Student: What surface of the target does the binder cover?

Tutor: The target is a death domain-containing protein from the sponge Amphimedon queenslandica. The binder, a nanobody, covers its N-terminal segment and an adjoining helical face, where hydrophobic side chains lie among charged ones.

Student: Here is the target sequence: MPNPELLMKKVPLQRDLLRLFNGQSDQWQTIGTGLGVSHSDLMPLPGQALNNLGMIFDRWLKAYKNVTWKAICNLCEDWDQLGQSKAKVAKFLESDRAHEEYGTKPDFDG

And here is the starting nanobody: QVQLQESGGGLVQPGGSLRLSCAASGTSLFLFTSGWYRQAPGKERELVASITNNGITKYAESVEGRFTISRDNVKNTLYLQMNSLKPEDTAMYYCRDGLYGSWGQGTQVTVSS

A model of the two together, with the target as the first chain:
Amino acid sequence: MPNPELLMKKVPLQRDLLRLFNGQSDQWQTIGTGLGVSHSDLMPLPGQALNNLGMIFDRWLKAYKNVTWKAICNLCEDWDQLGQSKAKVAKFLESDRAHEEYGTKPDFDG
Amino acid sequence: QVQLQESGGGLVQPGGSLRLSCAASGTSLFLFTSGWYRQAPGKERELVASITNNGITKYAESVEGRFTISRDNVKNTLYLQMNSLKPEDTAMYYCRDGLYGSWGQGTQVTVSS
């Protein structure tokens, strides 16, 4: 089984965050608040939720300390309404694909 | 599918020690807060100890200083070291997954002279 401790310290790629959270894009304000990201300038309009989520993740990835998968796990644990995304995040972080993508598996051919 | 299997229970004398294990599959015990609970006959399950993904531990007052929770992230196994056991520690002990709140089958701890 892959060791999630190493992956938990890695910086998430925005594409993975969007893929795992897009089913709960309506929660973008909660996600922004939980990640400590300013979002008061983003409009809560129909059809904008995914764009707003993308902006929140972009801001989080660029400016804040401890931008890691651990923070994403803590976000999902702290906010019960994120349970769908919590399950997707857990499945991804336990997968061989995630550990290959983030370089937490031994490189035997390198 | 999450599966949790507790082991390590048994019959011990007061003052004795036991180490419980919970082997998990289908989830990681590291990603979220996981913990040990216990249930005596006719009572509700109560939290015994929990550990967060940052390693922060929390204990019930009745076991503080006597029990230690830990985990091995490589083996995906949660542990409970129980020292200075008392008759009131007699219960079925369960581990709980932090993702879905799943329970194992439990392992019986009986403390009697």
């Amino acid at each position: 089984m892959p060791n999630p401790e190493l992956l938990m310290k890695k910086v998430p790629l925005q594409r993975d965050l969007l893929r795992l959270f897009n089913g709960q894009s309506d929660q973008w304000q909660t996600i922004g608040t939980g990640l400590g990201v300013s979002h008061s300038d983003l409009m809560p309009l129909p059809g904008q939720a995914l764009n707003n989520l993308g902006m929140i993740f972009d801001r989080w990835l660029k400016a804040y300390k401890n931008v890691t998968w651990k923070a994403i796990c803590n976000l999902c644990e702290d906010w019960d309404q994120l349970g769908q995304s919590k399950a997707k995040v857990a499945k991804f972080l336990e997968s061989d694909r995630a550990h290959e993508e983030y370089g937490t598996k031994p490189d035997f051919d390198g | 599918q999450v599966q949790l299997q507790e082991s390590g229970g048994g019959l011990v004398q007061p003052g004795g020690s036991l180490r419980l294990s919970c082997a998990a599959s289908g989830t990681s015990l590291f990603l979220f807060t996981s913990g040990w609970y216990r249930q005596a006959p006719g009572k509700e399950r109560e939290l015994v100890a929990s550990i967060t993904n940052n390693g922060i531990t929390k204990y019930a007052e009745s076991v503080e200083g006597r029990f230690t929770i830990s985990r091995d992230n490589v083996k995906n196994t949660l542990y409970l070291q129980m020292n200075s056991l008392k008759p009131e520690d007699t219960a079925m002990y369960y581990c709980r997954d932090g993702l879905y709140g799943s329970w194992g089958q439990g392992t019986q701890v009986t403390v009697s002279s």

Tutor: We number each chain sequentially, without an antibody numbering scheme. Every structure and every verdict on binding here comes from computation, not measurement. All mutations are in the binder, and each step is compared with the running best.

Student: What does F32V, in CDR1, do?

Tutor: The modelled interaction gets much weaker, so we keep the starting design. The binder's F32 lies against the target's C73, E77, K86 and A90, whereas the valine variant cannot be placed reliably. Valine is hydrophobic too, but probably too short to span that patch.

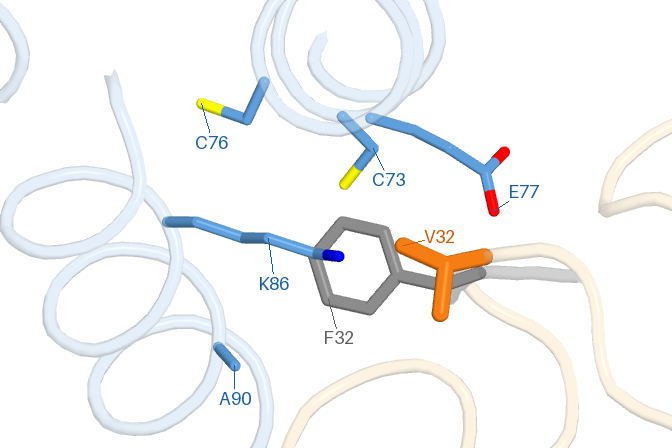
F32V laid onto the earlier pose near target C73, E77, K86 and A90, with the old side chain gray, the new one orange and target residues blue. These views use one predicted model apiece and draw its polar contacts as dashes; a bond that most other predictions lack is treated as absent in the text.

Student: And N53R, in CDR2?

Tutor: It is predicted to be strongly deleterious and is dropped. The binder's N53 touches target M8 and hydrogen-bonds to N74. With arginine there is no trustworthy pose; a long, positive side chain may fit poorly here, close to the target's K70.

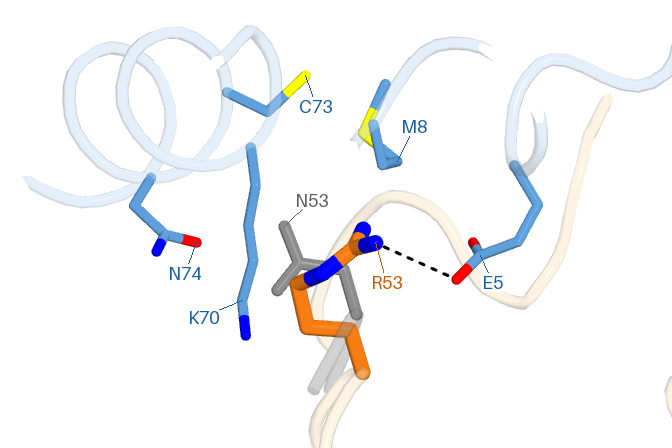
N53R with target M8, K70 and N74.

Student: What about F30S, in CDR1?

Tutor: That is predicted to be neutral, leaving the running best unchanged. The phenylalanine rests on target P4 and E5, while serine only grazes that segment. Binder S28 and L31 pick up contact with P4 as a few contacts elsewhere disappear, so neighbors may compensate for the missing ring.

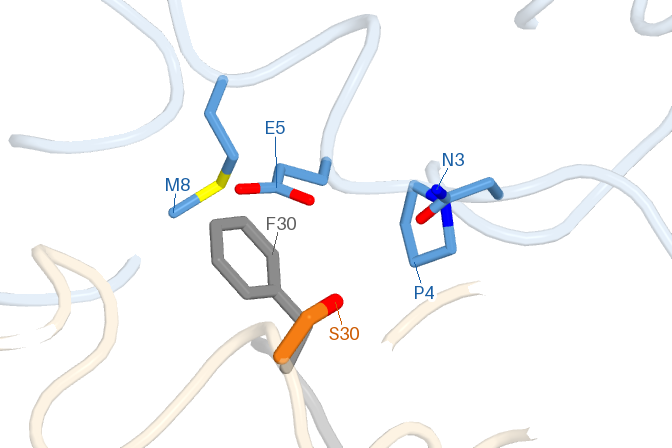
F30S with target N3, P4, E5 and M8.

Student: Suppose we combine S28G in CDR1 with G98E and Y100F in CDR3.

Tutor: The set is expected to reduce affinity sharply and is discarded. Beforehand, the backbones of binder S28 and G98 hydrogen-bond to target E94 and K86 respectively, and binder Y100 touches A87. Afterwards, the pose is uncertain. Adding or removing glycine can change a loop's shape, but no single mutation can be blamed.

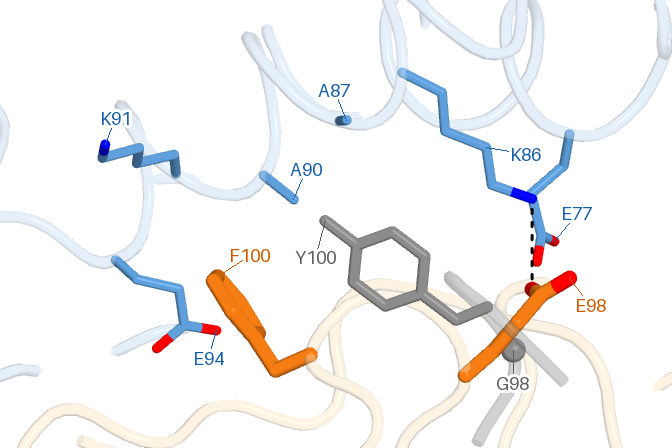
G98E and Y100F with target E77, K86, A87 and E94.

Student: How does S28W fare together with G55D and I56N, in CDR2?

Tutor: The modelled interaction gets stronger, and all three enter the running best. The binder's W28 keeps the backbone hydrogen bond to target E94 and also reaches P4, a plausible partner because proline stacks well on aromatic rings. Binder T27 gains a hydrogen bond to E94, while L31 loses contact with target L93. Positions 55 and 56 have no stable target contact before or after. Tryptophan is the tempting explanation, but this step does not isolate it.

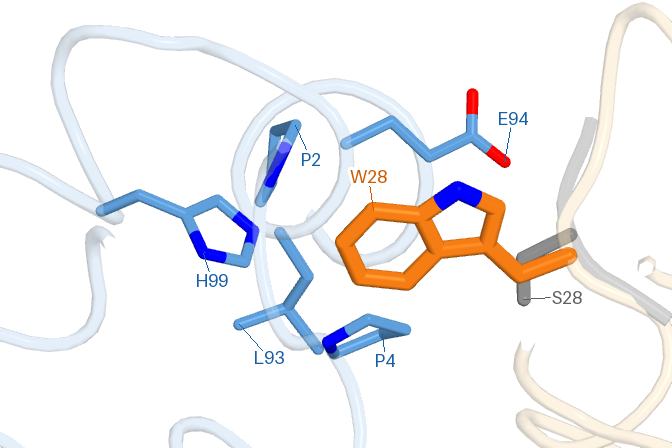
S28W with target P2, P4 and E94.

Student: What comes of N54D, in CDR2?

Tutor: Predicted affinity stays about level, so the running best keeps asparagine. The binder's N54 hydrogen-bonds to target K70, and aspartate forms a salt bridge with it instead. The cost of pulling charges out of water may cancel their attraction.

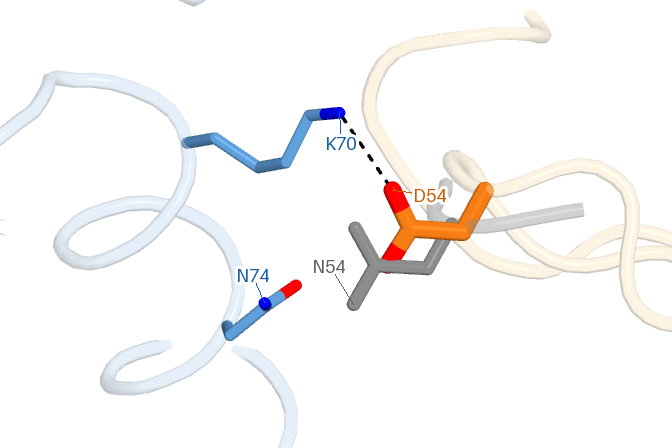
N54D with target K70 and N74.

Student: And F32R, N53G and L99I together, across all three loops?

Tutor: They are predicted to be highly deleterious and are not kept. They replace the binder's ring on the C73 patch, its amide bonded to target N74 and its leucine against target K86 and A90. No dependable pose emerges. Earlier substitutions make 32 and 53 suspects, but the effects cannot be separated.

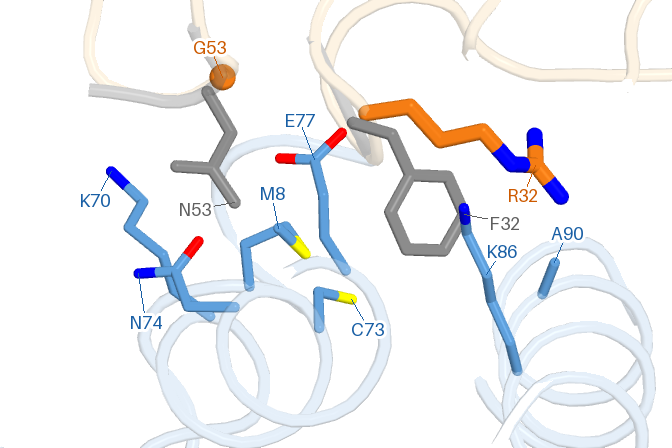
F32R and N53G laid onto the earlier pose near target C73, N74, E77 and K86.

Student: What does G98F do in CDR3?

Tutor: The modelled interaction hardly changes, and glycine stays. Either residue hydrogen-bonds to target K86 through its backbone, and the ring adds no steady contact. Elsewhere, binder W28 gains contact with target P2 and N3, including a hydrogen bond to the P2 backbone, without a net predicted benefit.

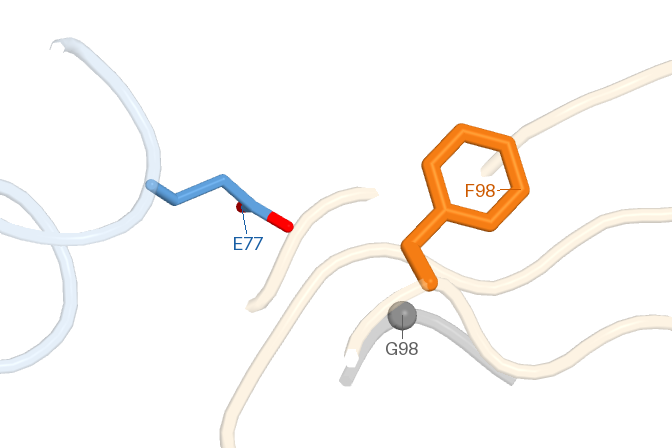
G98F with target E77.

Student: How about T33R, in CDR1?

Tutor: It is expected to enhance affinity and joins the running best. The binder's T33 hydrogen-bonds to target E77 through both backbone and side chain; R33 keeps only the backbone bond. W28 gains the same P2 and N3 contacts as in the neutral G98F step, so contacts do not readily explain the gain. Longer-range attraction to E77 is possible, but no salt bridge appears.

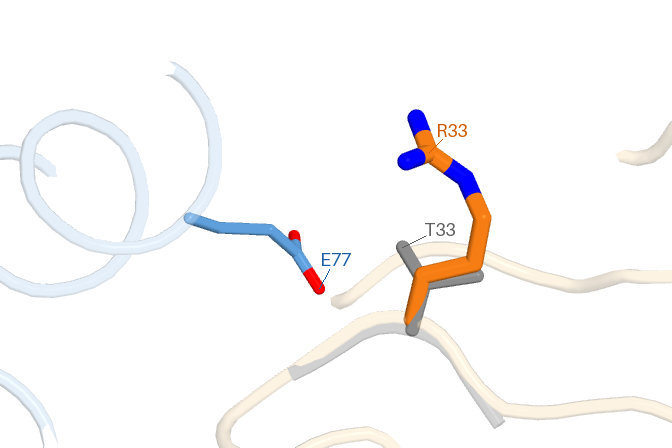
T33R with target E77.

Student: What if W28S and R33T are combined with N53L?

Tutor: The modelled interaction gets far weaker, so the running best stands. Binder S28 still bonds to target E94 but gives up tryptophan's contacts from M1 to P4, and T27 loses its bond to E94. T33 regains its side-chain bond to E77. L53 touches target M8 and K70 but cannot hydrogen-bond to N74, although binder N54 now does. Lost N-terminal coverage and the missing amide may both contribute.

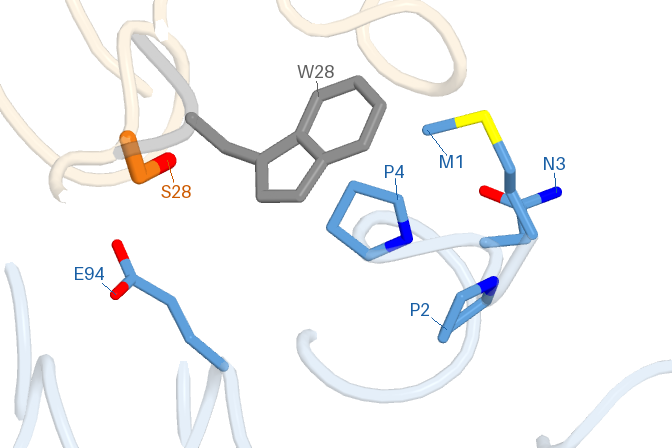
W28S with target M1, P2, N3, P4 and E94.

Student: What happens with L31G, in CDR1?

Tutor: A large drop in affinity is expected, so leucine remains. The binder's L31 sits among target P4, M8, A90 and E94, bridging the N-terminal segment and the helical face. The glycine variant has no credible pose, plausibly because it leaves a hydrophobic gap and loosens the loop.

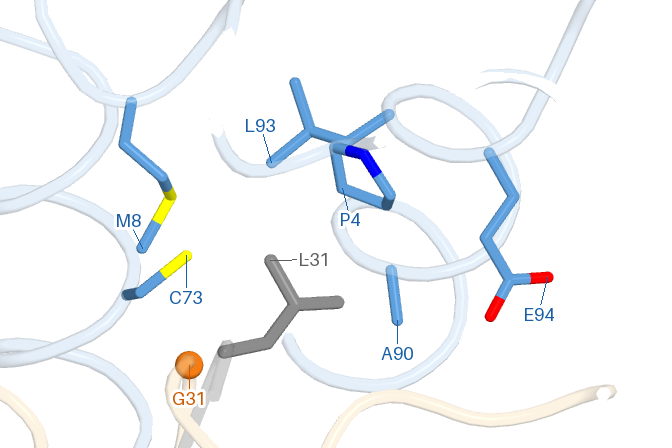
L31G with target P4, M8, A90 and E94.

Student: And F30E?

Tutor: This is predicted to be severely deleterious and is set aside. The binder's F30 now covers target N3, P4, E5 and M8, and with glutamate the placement becomes unreliable. Serine is tolerated in the starting design, so losing the ring may matter less than putting a negative charge beside E5, though the two backgrounds differ.

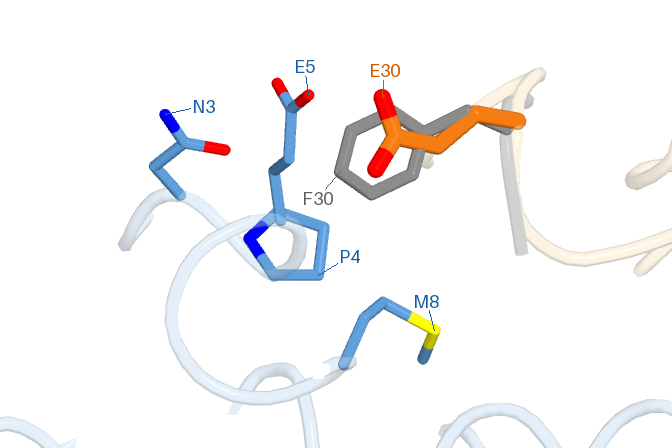
F30E with target N3, P4, E5 and M8.

Student: What does T52N do in CDR2?

Tutor: It is predicted to be beneficial and is carried forward. Neither threonine nor asparagine holds a steady contact with the target. However, the neighboring binder residue N53 gains a backbone hydrogen bond to target K70, which suggests an indirect effect on how the loop sits.

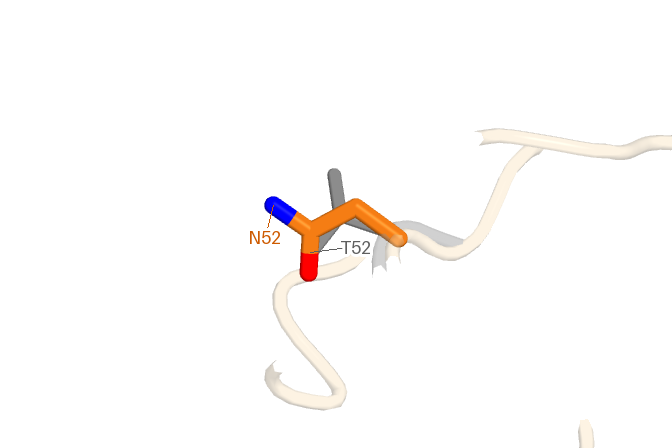
T52N, with no target residue close enough to be drawn.

Student: How does F32N compare?

Tutor: It is expected to reduce affinity greatly, and phenylalanine stays. The binder loses the ring that covers target C73, E77, K86 and A90, and no convincing pose remains. Polar asparagine and nonpolar valine both fare poorly, which points to a need for a broad hydrophobic surface.

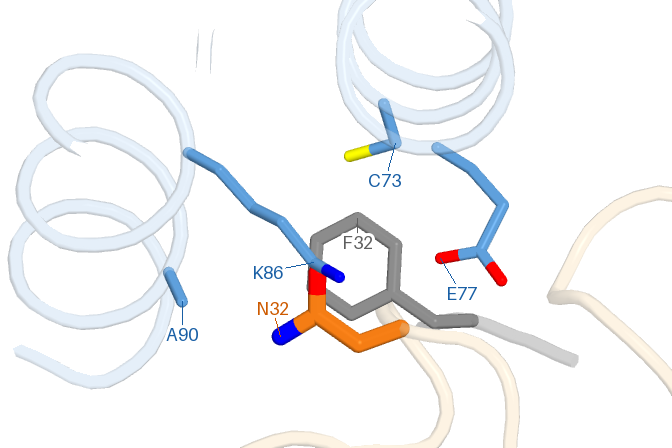
F32N with target C73, E77, K86 and A90.

Student: What about N53Y?

Tutor: The modelled interaction gets weaker, so it is not adopted. Tyrosine still touches target M8 and K70, but the binder loses the hydrogen bond to N74 and the backbone bond to K70. Bulk apparently cannot replace well-placed polar contacts.

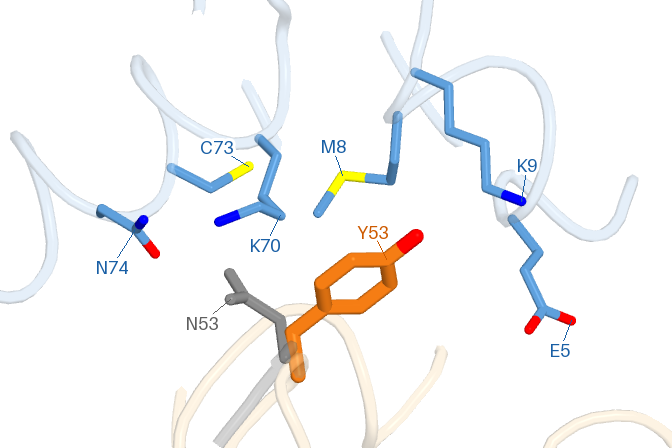
N53Y with target M8, K70 and N74.

Student: Suppose L31Y, N54R and L99D come together.

Tutor: Predicted affinity falls steeply, and none is kept. In the running best, binder L31 nestles by target M8, N54 bonds to K70, and L99 lies on K86, A87 and A90. The variant's pose is unresolved. Tyrosine could crowd its site, arginine could repel K70, and aspartate suits alanines poorly, but their shares are unknown.

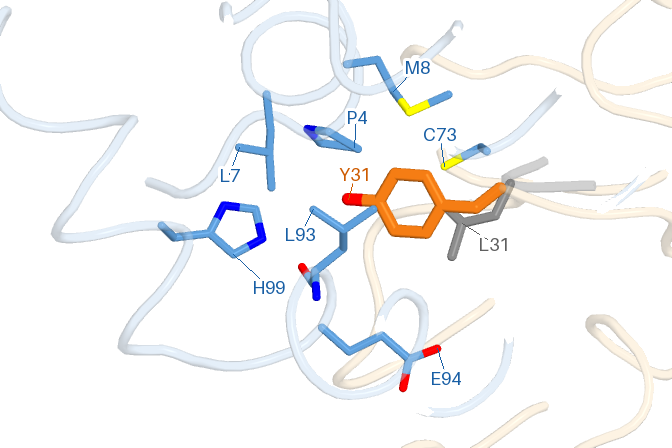
L31Y with target P4, M8, L93 and E94.

Student: And N53E?

Tutor: The modelled interaction gets much weaker, so asparagine stays. Its contacts with target M8, K70 and N74 give way to an uncertain pose, even though glutamate might seem a match for K70. Arginine, tyrosine and glutamate are all larger than asparagine and all fare worse, suggesting that size and hydrogen-bond geometry outweigh charge here.

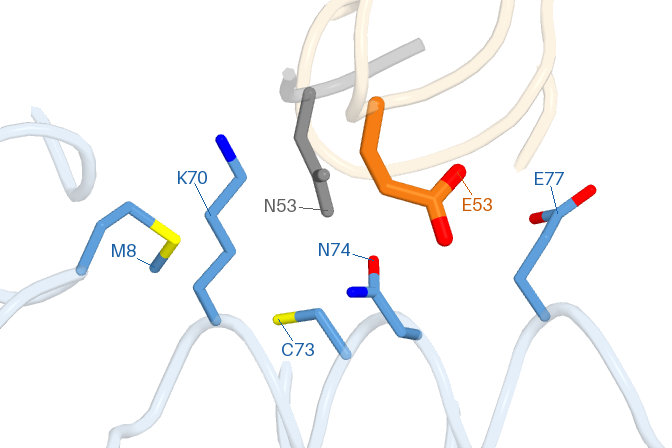
N53E with target M8, K70, N74 and E77.

Student: Which design comes out best overall?

Tutor: The one carrying S28W, T33R, T52N, G55D and I56N. Its modelled interaction is much stronger than the starting design's, and its interface is confidently predicted.

Its sequence is: QVQLQESGGGLVQPGGSLRLSCAASGTWLFLFRSGWYRQAPGKERELVASINNNDNTKYAESVEGRFTISRDNVKNTLYLQMNSLKPEDTAMYYCRDGLYGSWGQGTQVTVSS

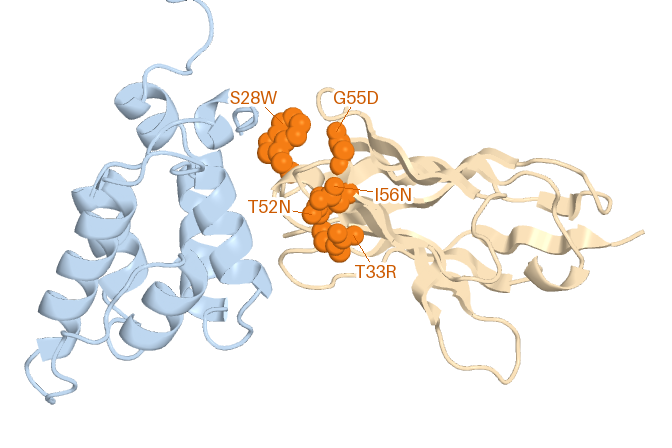
The final complex, with the target pale blue, the binder pale orange and side chains that differ from the start as orange spheres.

Student: So what does this target want from a binder?

Tutor: The predictions favor a hydrophobic center in CDR1: phenylalanine at binder position 32 over target C73 and A90, and leucine at 31 against P4 and M8. In CDR2 they favor a compact amide at 53, bonding to target N74 and K70, supported by asparagine at 52. Arginine is preferred to threonine at 33, beside target E77. Tryptophan at 28 covers the target's N-terminus and leucine at 99 covers A87 and A90, though neither is tested alone.

There is latitude at binder position 54, where asparagine or aspartate meets target K70, and at 98, which binds through its backbone. The predictions argue against shrinking 31 or 32, enlarging 53, placing an acid at 30 near target E5, or assuming that a new salt bridge must help.